User: A tryptophan sits among phenylalanines and valines on a helix of glutathione transferase, and a 75-residue minibinder is modelled against that surface.

The target sequence is: MAPLKLHGSVLSTNTQRVLATLYEKEVEFELVNVNLGAGEHKQEPHISLNPFGQVPAAVDGDLKLFESRAISQYVAHQYASKGTQLGAAGNGYATILVWQEVESHQFDPSASKLVWEQVFKPVFGLPTDAALVAETEVTLGKVLDVYEARLSQSKYLASDSFTLADLHHLPNIQALLGTPSKKLFDSRPHVSAWVASITGRPAWGKVLALLPK

The starting binder is: MTEEEFRKYLGNFVQAYFGFDDDDEDWIEFKEFLKTDKPLYFLEKYGTAEDFIDEFIAAAGGSKEAYEEFFRKFR

Predicted structure:
């Protein structure tokens, strides 16, 4: 049986989310590079896999999927017998889904805005909007206050075990650790310990090892 | 790599990275930047957009020290 094919770019945070899942699950896969700069994601054959012209997309046998968080969920379910248990049976799956939704809707928008303002803009010489950064840090800080309370009573966000709910944070957390917004994580003891734990996982290290040197 | 190819490559990459819609204010601001001569500094320095982006992403994914070292090269 042919391995799962992941269509994407190691440079994409969304593709990295799926790569981390595949490494945690110890699932054999082939990365099919999609050249974002050349616009391959907006053209055939890629748009037949992802109709919004984005990465990643996955092909596993006859199944075609897109949306990084849906692909990671599929991998965790389909390959449940392999590697790290990222999901749960019974009511545990519902708690994981809750915190996955929190990452997608509460954490990601603010985190992504801070990466644009503090990582990408300075590289190109565009001025960082300091007022917007401060406002966005307040918003993200409120999210992390919820995380701090949760992590004081649970080793990970959804469970005492590492799950997809934690994993989905990795790309944006990694980028933010290189910015002044690192203080938001460092100032919250349980969040800080959680960040150190999840960014220190060997599977995440394998994703980072794929990045250009 | 031509100037036009370099600008197009950078635009495509940045838009894809953040998932910017065509009417997004951040995207519009970046497109105006691409029309200036500033991207040509990176083309002259790196020769290709791929080489520039590779070094940038390596720095962004690395330590604070690696990011600061990369930025220092352009001051």
């Amino acid at each position: 049986m042919a391995p799962l094919k992941l269509h994407g770019s190691v440079l994409s945070t969304n593709t990295q989310r799926v790569l981390a899942t595949l490494y945690e699950k110890e699932v054999e896969f082939e990365l099919v590079n999609v050249n974002l700069g050349a616009g391959e994601h907006k053209q055939e054959p890629h748009i037949s896999l992802n109709p919004f012209g984005q990465v990643p997309a996955a092909v596993d046998g006859d199944l075609k999927l897109f949306e990084s968080r849906a692909i990671s969920q599929y991998v965790a379910h389909q390959y449940a017998s392999k590697g790290t248990q990222l999901g749960a049976a019974g009511n545990g799956y519902a708690t994981i889904l809750v915190w996955q939704e929190v990452e997608s809707h509460q954490f990601d928008p603010s985190a992504s805005k801070l990466v644009w303002e503090q990582v990408f803009k300075p590289v190109f010489g565009l001025p960082t909007d300091a007022a917007l950064v401060a406002e966005t840090e307040v918003t993200l800080g409120k999210v992390l206050d919820v995380y701090e309370a949760r992590l004081s009573q649970s080793k990970y966000l959804a469970s005492d075990s590492f799950t997809l709910a934690d994993l989905h944070h990795l790309p944006n957390i990694q980028a933010l650790l290189g910015t002044p917004s690192k203080k938001l994580f460092d100032s919250r003891p349980h969040v800080s310990a959680w960040v150190a734990s999840i960014t220190g996982r060997p599977a995440w290290g394998k994703v980072l090892a794929l990045l250009p040197k | 790599m031509t100037e036009e190819e370099f600008r197009k490559y950078l635009g495509n990459f940045v838009q894809a990275y953040f998932g910017f819609d065509d009417d997004d204010e951040d995207w519009i601001e970046f497109k105006e930047f691409l029309k200036t001569d500033k991207p040509l500094y990176f083309l002259e320095k790196y020769g290709t957009a791929e080489d520039f982006i590779d070094e940038f992403i390596a720095a962004a994914g690395g330590s604070k020290e690696a990011y600061e070292e990369f930025f220092r090269k352009f001051r």

What does the binder face there?

Model: The target's Trp116 forms a hydrophobic patch with Val119, Phe120, Val123 and Phe124, bordered by the charged Lys113, Glu117 and Lys121. Every structure and binding effect discussed here is a computed prediction, and none has been measured.

User: The binder's Phe30, in helix 2, rests against target Trp116 and Phe124. What does Phe30Leu do?

Model: This mutation is predicted to be severely damaging, so the starting binder remains the best design so far. Leucine still touches both target residues, which suggests that a smaller, nonaromatic side chain fits less snugly against their rings.

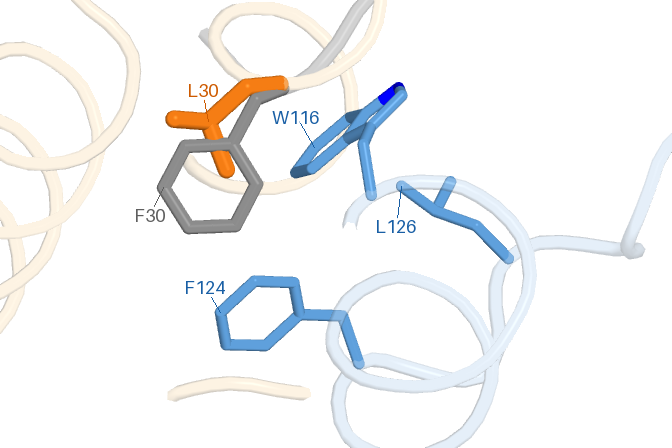
Phe30Leu is shown with target Trp116, Phe124 and Leu126, with the old side chain gray, the new one orange and target residues blue. Dashes in these pictures mark polar contacts in a single prediction; the description keeps to bonds found in a majority of the models.

User: In binder helix 4, Phe52 contacts target Val123 and Phe124. How does Phe52Tyr fare?

Model: It is predicted to be highly damaging, and Phe52 stays. Tyrosine keeps those contacts and hydrogen-bonds to the backbone of target Val123. The new bond may not repay the cost of fitting a polar hydroxyl into hydrophobic surroundings.

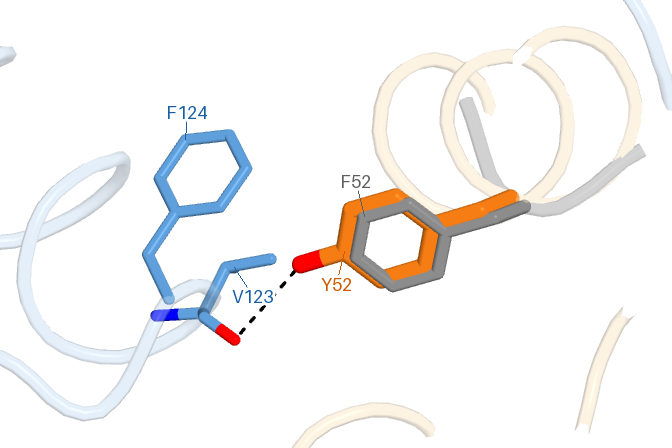
Phe52Tyr is shown beside target Val123 and Phe124.

User: What about Phe70Leu, in binder helix 5, where the ring touches target Val123?

Model: The swap is predicted to be tolerated, leaving things about level, and is not carried forward. Leucine also reaches target Val123, so an aromatic ring seems optional here.

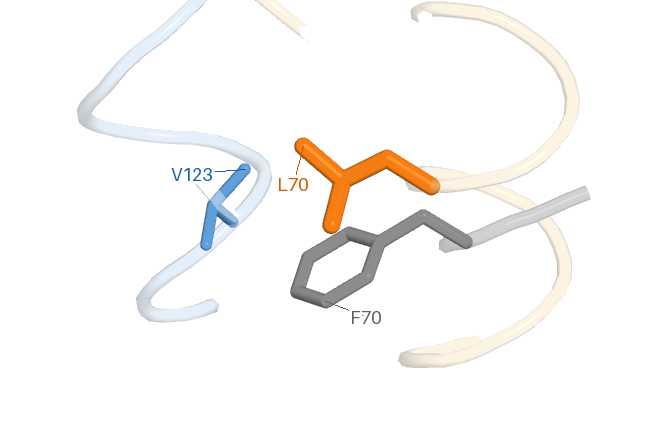
Phe70Leu appears next to target Val123.

User: Phe74, in the same binder helix, has no consistent contact with the target. What happens with Phe74Val?

Model: It is predicted to be advantageous, and this becomes the best design so far. Valine only grazes target Val123, so the contacts do not explain the gain.

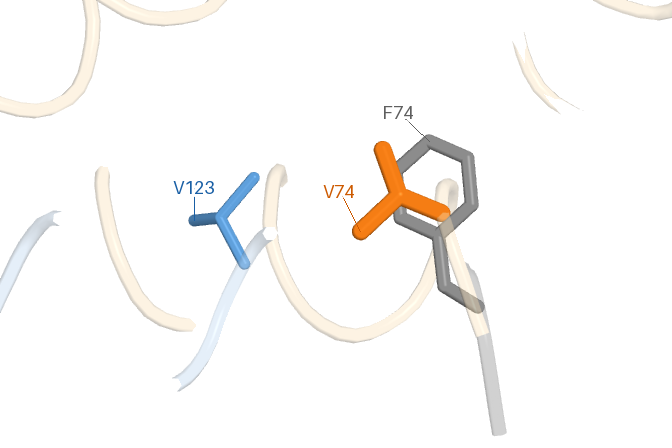
Phe74Val is drawn with target Val123.

User: Tyr17, in binder helix 1, lies against target Thr13 and Phe120. What does Tyr17Glu do on top of Phe74Val?

Model: Glutamate is predicted to be severely damaging, so Tyr17 is kept. It touches the same residues and hydrogen-bonds to the side chain and backbone of target Thr13, but binder Tyr9 loses its hold on target Asn35. Placing a charge beside target Phe120 probably costs more than the new bonds return.

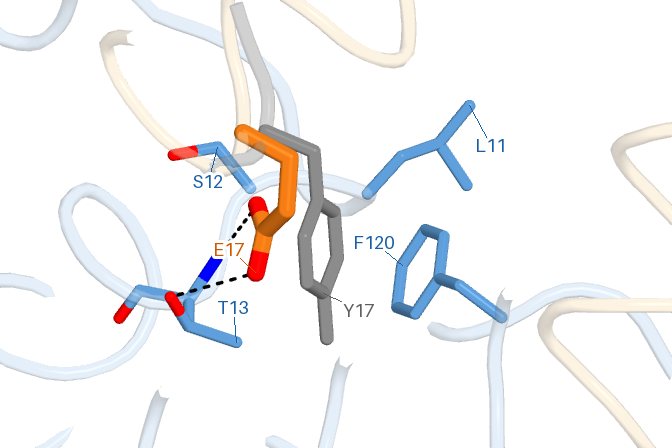
Tyr17Glu is shown among target Leu11, Ser12, Thr13 and Phe120.

User: Phe33, in binder helix 2, meets target Phe124 and Leu126. How does Phe33Tyr compare?

Model: This mutation is predicted to be advantageous and joins Phe74Val in the best design so far. Tyrosine preserves both contacts and adds a hydrogen bond to the backbone of target Phe124. A similar bond forms at binder position 52, so the benefit likely depends on whether the hydroxyl fits without disturbing the ring.

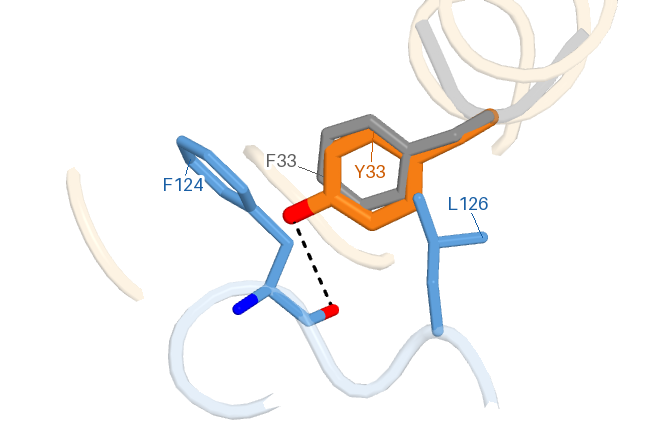
Phe33Tyr appears with target Phe124 and Leu126.

User: Tyr67, in binder helix 5, touches target Val119 and Val123 and hydrogen-bonds to the Val119 backbone. What about Tyr67Ile?

Model: That is predicted to be damaging, and the tyrosine stays. Isoleucine contacts target Gly178 instead, and probably suffers from having neither a hydroxyl for the bond nor the reach to meet the valines.

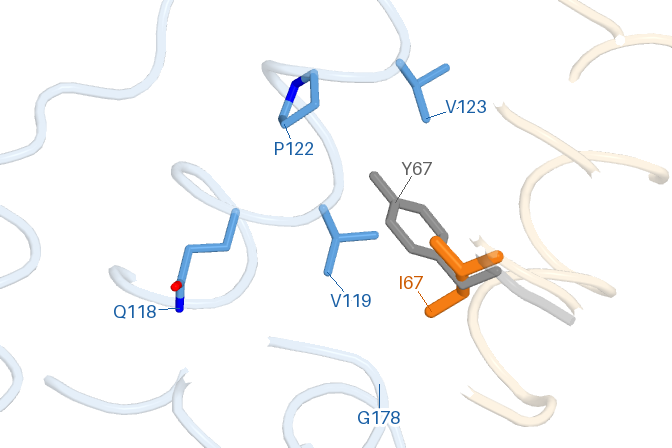
Tyr67Ile is drawn with target Gln118, Val119, Pro122, Val123 and Gly178.

User: Phe56, in binder helix 4, nestles among target Val119, Phe120, Val123 and Phe124. What does Phe56Met give?

Model: The design is set aside, as methionine is predicted to be damaging here. It loses target Val119 while keeping the others, and the backbone bond from binder Gly61 to target Gln174 disappears. A flexible chain seems to fill this hollow less well than a broad ring.

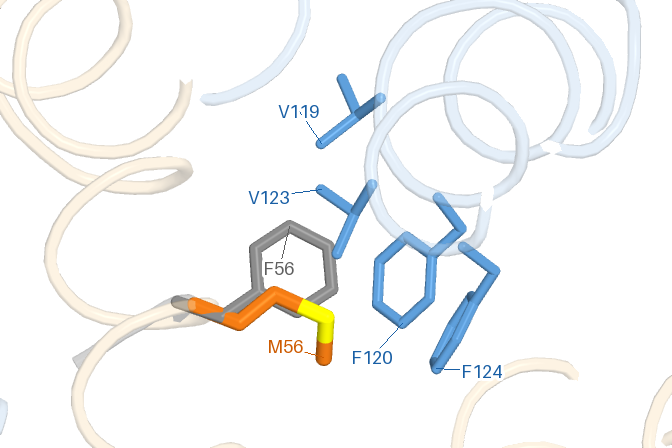
Phe56Met is shown among target Val119, Phe120, Val123 and Phe124.

User: Ala58, also in binder helix 4, just brushes target Leu211 and Pro212. How does Ala58Ile do?

Model: It is predicted to be damaging, so alanine remains. Isoleucine presses against target Pro212 and Lys213, while binder Tyr67 leaves target Val123 and shifts its hydrogen bond from target Val119 to Gln118. The added bulk may nudge the binder out of its preferred position.

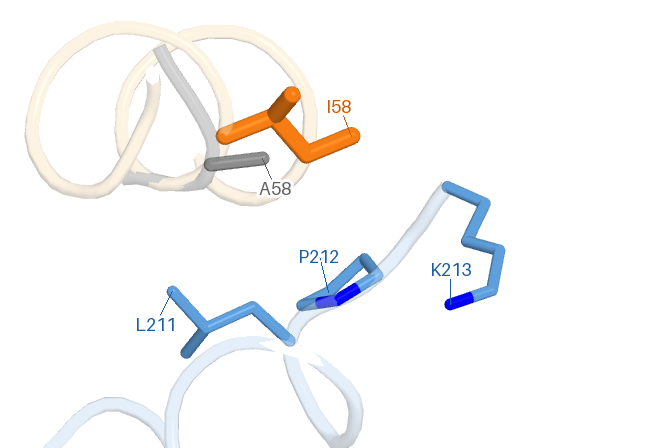
Ala58Ile appears beside target Leu211, Pro212 and Lys213.

User: Returning to binder Phe30, against target Trp116 and Phe124, what does Phe30Val do?

Model: Valine is predicted to be severely damaging and is not adopted. The binder cannot be placed reliably on the target, so its new contacts are uncertain. Together with Phe30Leu, this suggests that the position needs a large, flat side chain.

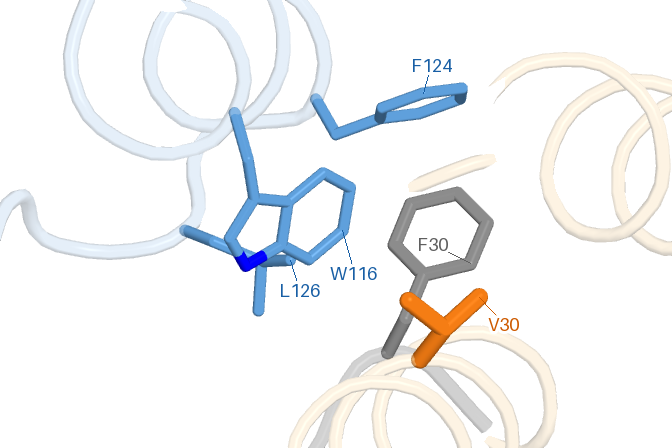
Phe30Val is drawn with target Trp116, Phe124 and Leu126.

User: And Phe70Asp, replacing the binder ring that leans on target Val123?

Model: Aspartate is predicted to be damaging, and Phe70 stays. It makes no lasting target contact, and binder Gly61 and Tyr67 lose their hydrogen bonds to target Gln174 and Val119, respectively. Since leucine is tolerated, hydrophobic character is probably what counts here.

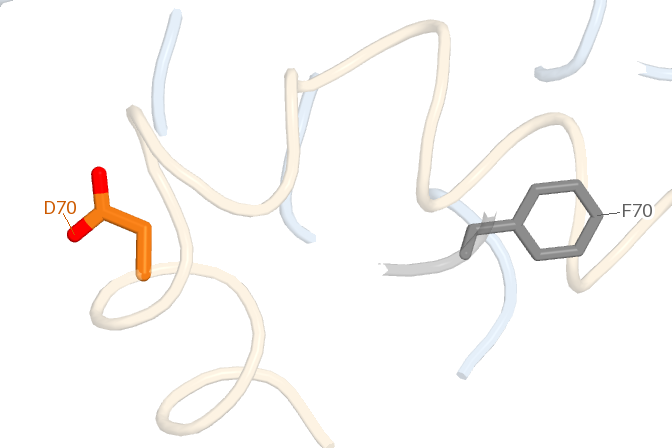
Phe70Asp is shown with the old binder laid onto the new pose and no target residue near enough to draw.

User: Lys64, in binder helix 5, lies against target Gly178. What comes of Lys64Arg?

Model: It is predicted to be tolerated, with no clear change, so lysine is retained. Arginine makes the same contact, and the two long, positive side chains appear interchangeable.

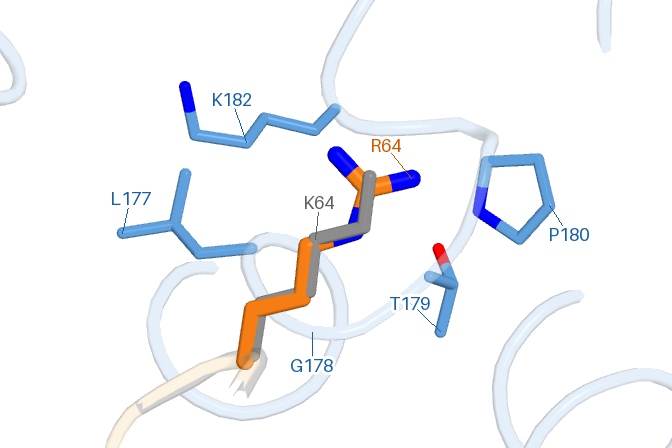
Lys64Arg appears near target Leu177, Gly178, Thr179, Pro180 and Lys182.

User: Phe20, in a binder loop, contacts target Trp116. How does Phe20Pro turn out?

Model: Proline is predicted to be highly damaging and is left out. It has no stable contact with the target, and binder Phe13 also loses touch with target Leu36. Removing the ring and constraining the loop could both contribute, and this design cannot separate them.

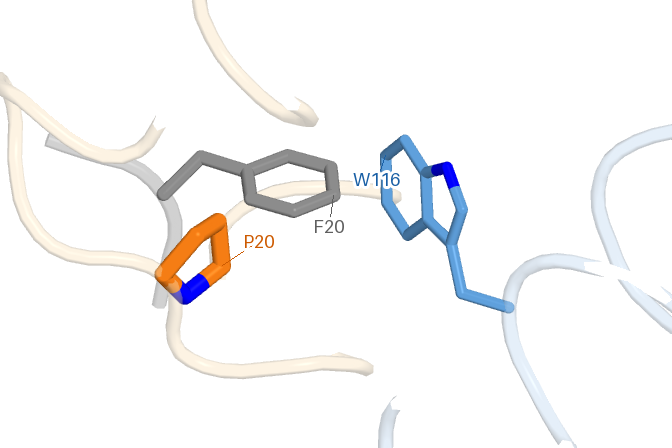
Phe20Pro is shown with target Trp116.

User: Gly61, in binder helix 4, hydrogen-bonds through its backbone to target Gln174. What does Gly61Tyr do?

Model: The mutation is predicted to be tolerated but brings no real gain, so it is not kept. Tyrosine retains the backbone bond and reaches target Gln16, Pro171, Gln174, Ala175, Leu208 and Leu211. The cost of accommodating a rigid ring and its hydroxyl may cancel the extra packing.

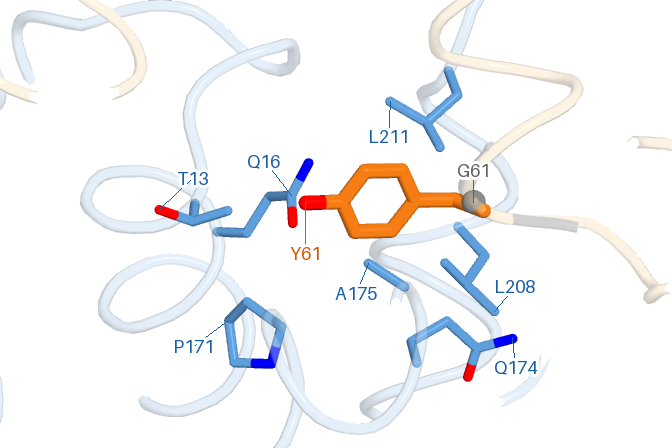
Gly61Tyr is drawn among target Thr13, Gln16, Pro171, Gln174, Ala175, Leu208 and Leu211.

User: What about Gly61Met, at that same binder glycine bonded to target Gln174?

Model: Methionine is predicted to be advantageous, and it joins Phe33Tyr/Phe74Val in the best design so far. The backbone bond persists, and the side chain settles among target Pro171, Gln174, Ala175, Trp204, Leu208 and Leu211. Unlike tyrosine it reaches target Trp204, suggesting that a flexible, nonpolar chain better follows this largely hydrophobic pocket.

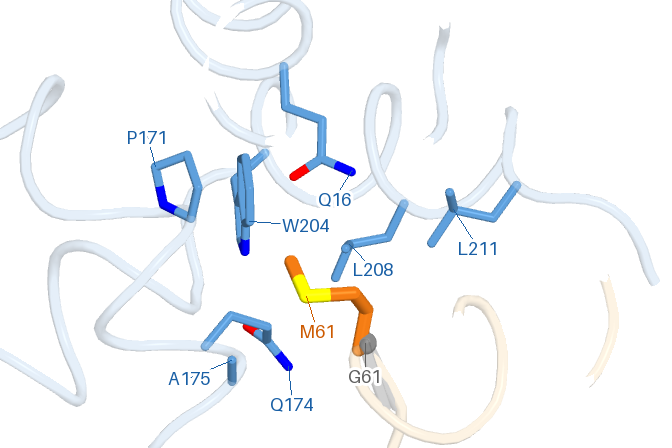
Gly61Met is shown among target Gln16, Pro171, Gln174, Ala175, Trp204, Leu208 and Leu211.

User: Asp26, in binder helix 2, forms a salt bridge with target Lys113, touches and hydrogen-bonds to target Trp116, and sits near the like-charged target Glu117. How does Asp26Leu fare?

Model: It is predicted to be tolerated, with little difference either way, and Asp26 stays. Leucine simply rests on target Trp116. Relief from charge repulsion may offset the lost polar bonds.

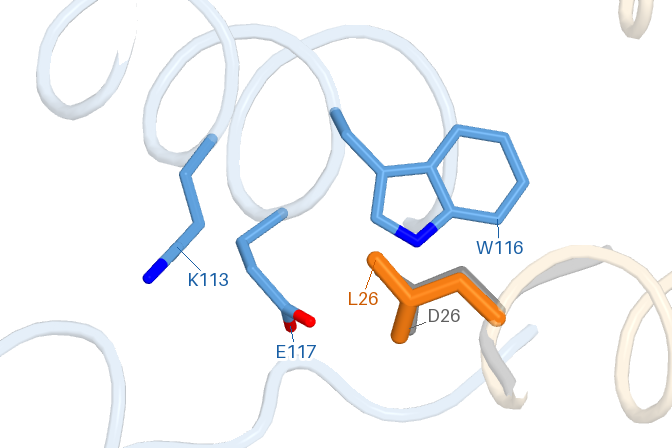
Asp26Leu appears with target Lys113, Trp116 and Glu117.

User: What does Phe56Ile do, where the binder's ring meets target Val119, Phe120, Val123 and Phe124?

Model: Isoleucine is predicted to be damaging, so Phe56 remains. Like methionine, it misses target Val119 while touching the rest, which supports the idea that the full ring is needed to span this hollow.

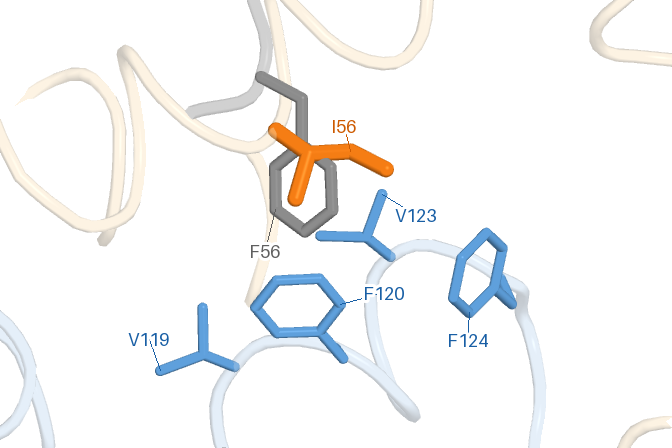
Phe56Ile is drawn with target Val119, Phe120, Val123 and Phe124.

User: Phe18, in binder helix 1, contacts target Val115, Trp116 and Phe120. What happens with Phe18Met?

Model: This swap is predicted to be tolerated, roughly matching the best design so far, and is not carried forward. Methionine keeps target Trp116 and Phe120 but loses Val115. Binder Asp26 and Glu29 also lose their salt bridges to target Lys113 and Lys121, hinting that those pairs contribute little.

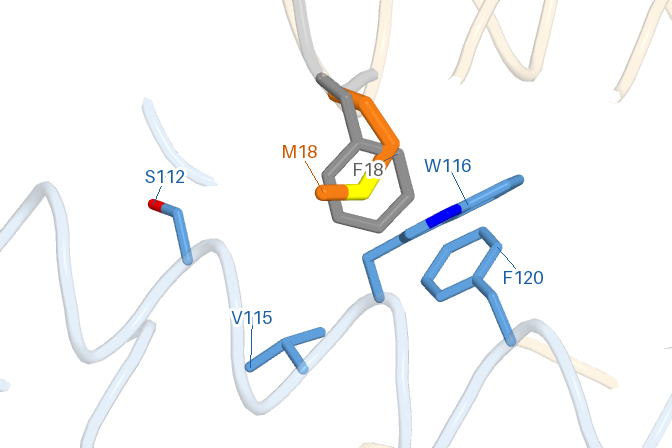
Phe18Met is shown beside target Ser112, Val115, Trp116 and Phe120.

User: Which design is best overall?

Model: It is Phe33Tyr/Gly61Met/Phe74Val, a combination predicted to be strongly advantageous over the start, with a confidently modelled interface.

Its sequence is: MTEEEFRKYLGNFVQAYFGFDDDDEDWIEFKEYLKTDKPLYFLEKYGTAEDFIDEFIAAAMGSKEAYEEFFRKVR

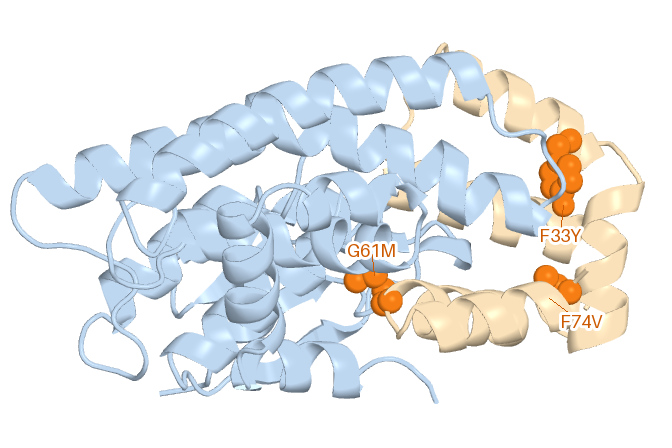
The whole complex shows the target in pale blue and the binder in pale orange, with the Phe33Tyr/Gly61Met/Phe74Val side chains as orange spheres.

User: What does this target want from a binder?

Model: The predictions favor aromatic cover over the target's hydrophobic stretch from Trp116 to Phe124. On the binder, that means phenylalanine at positions 20, 30, 52 and 56, tyrosine at 17, and tyrosines at 33 and 67 that also hydrogen-bond to the target backbone. They favor methionine at binder position 61, reaching toward target Trp204, and valine at 74, for reasons that remain unclear. Binder positions 18 and 70 accept another sizeable hydrophobic side chain, while 26 accepts leucine and 64 arginine.

On the binder, the predictions argue against nonaromatic replacements at 30, 56 and 67, negative charge at 17 and 70, proline at 20, a hydroxyl at 52 and extra bulk at 58. An added contact or hydrogen bond appears to help only when the whole side chain suits its surroundings.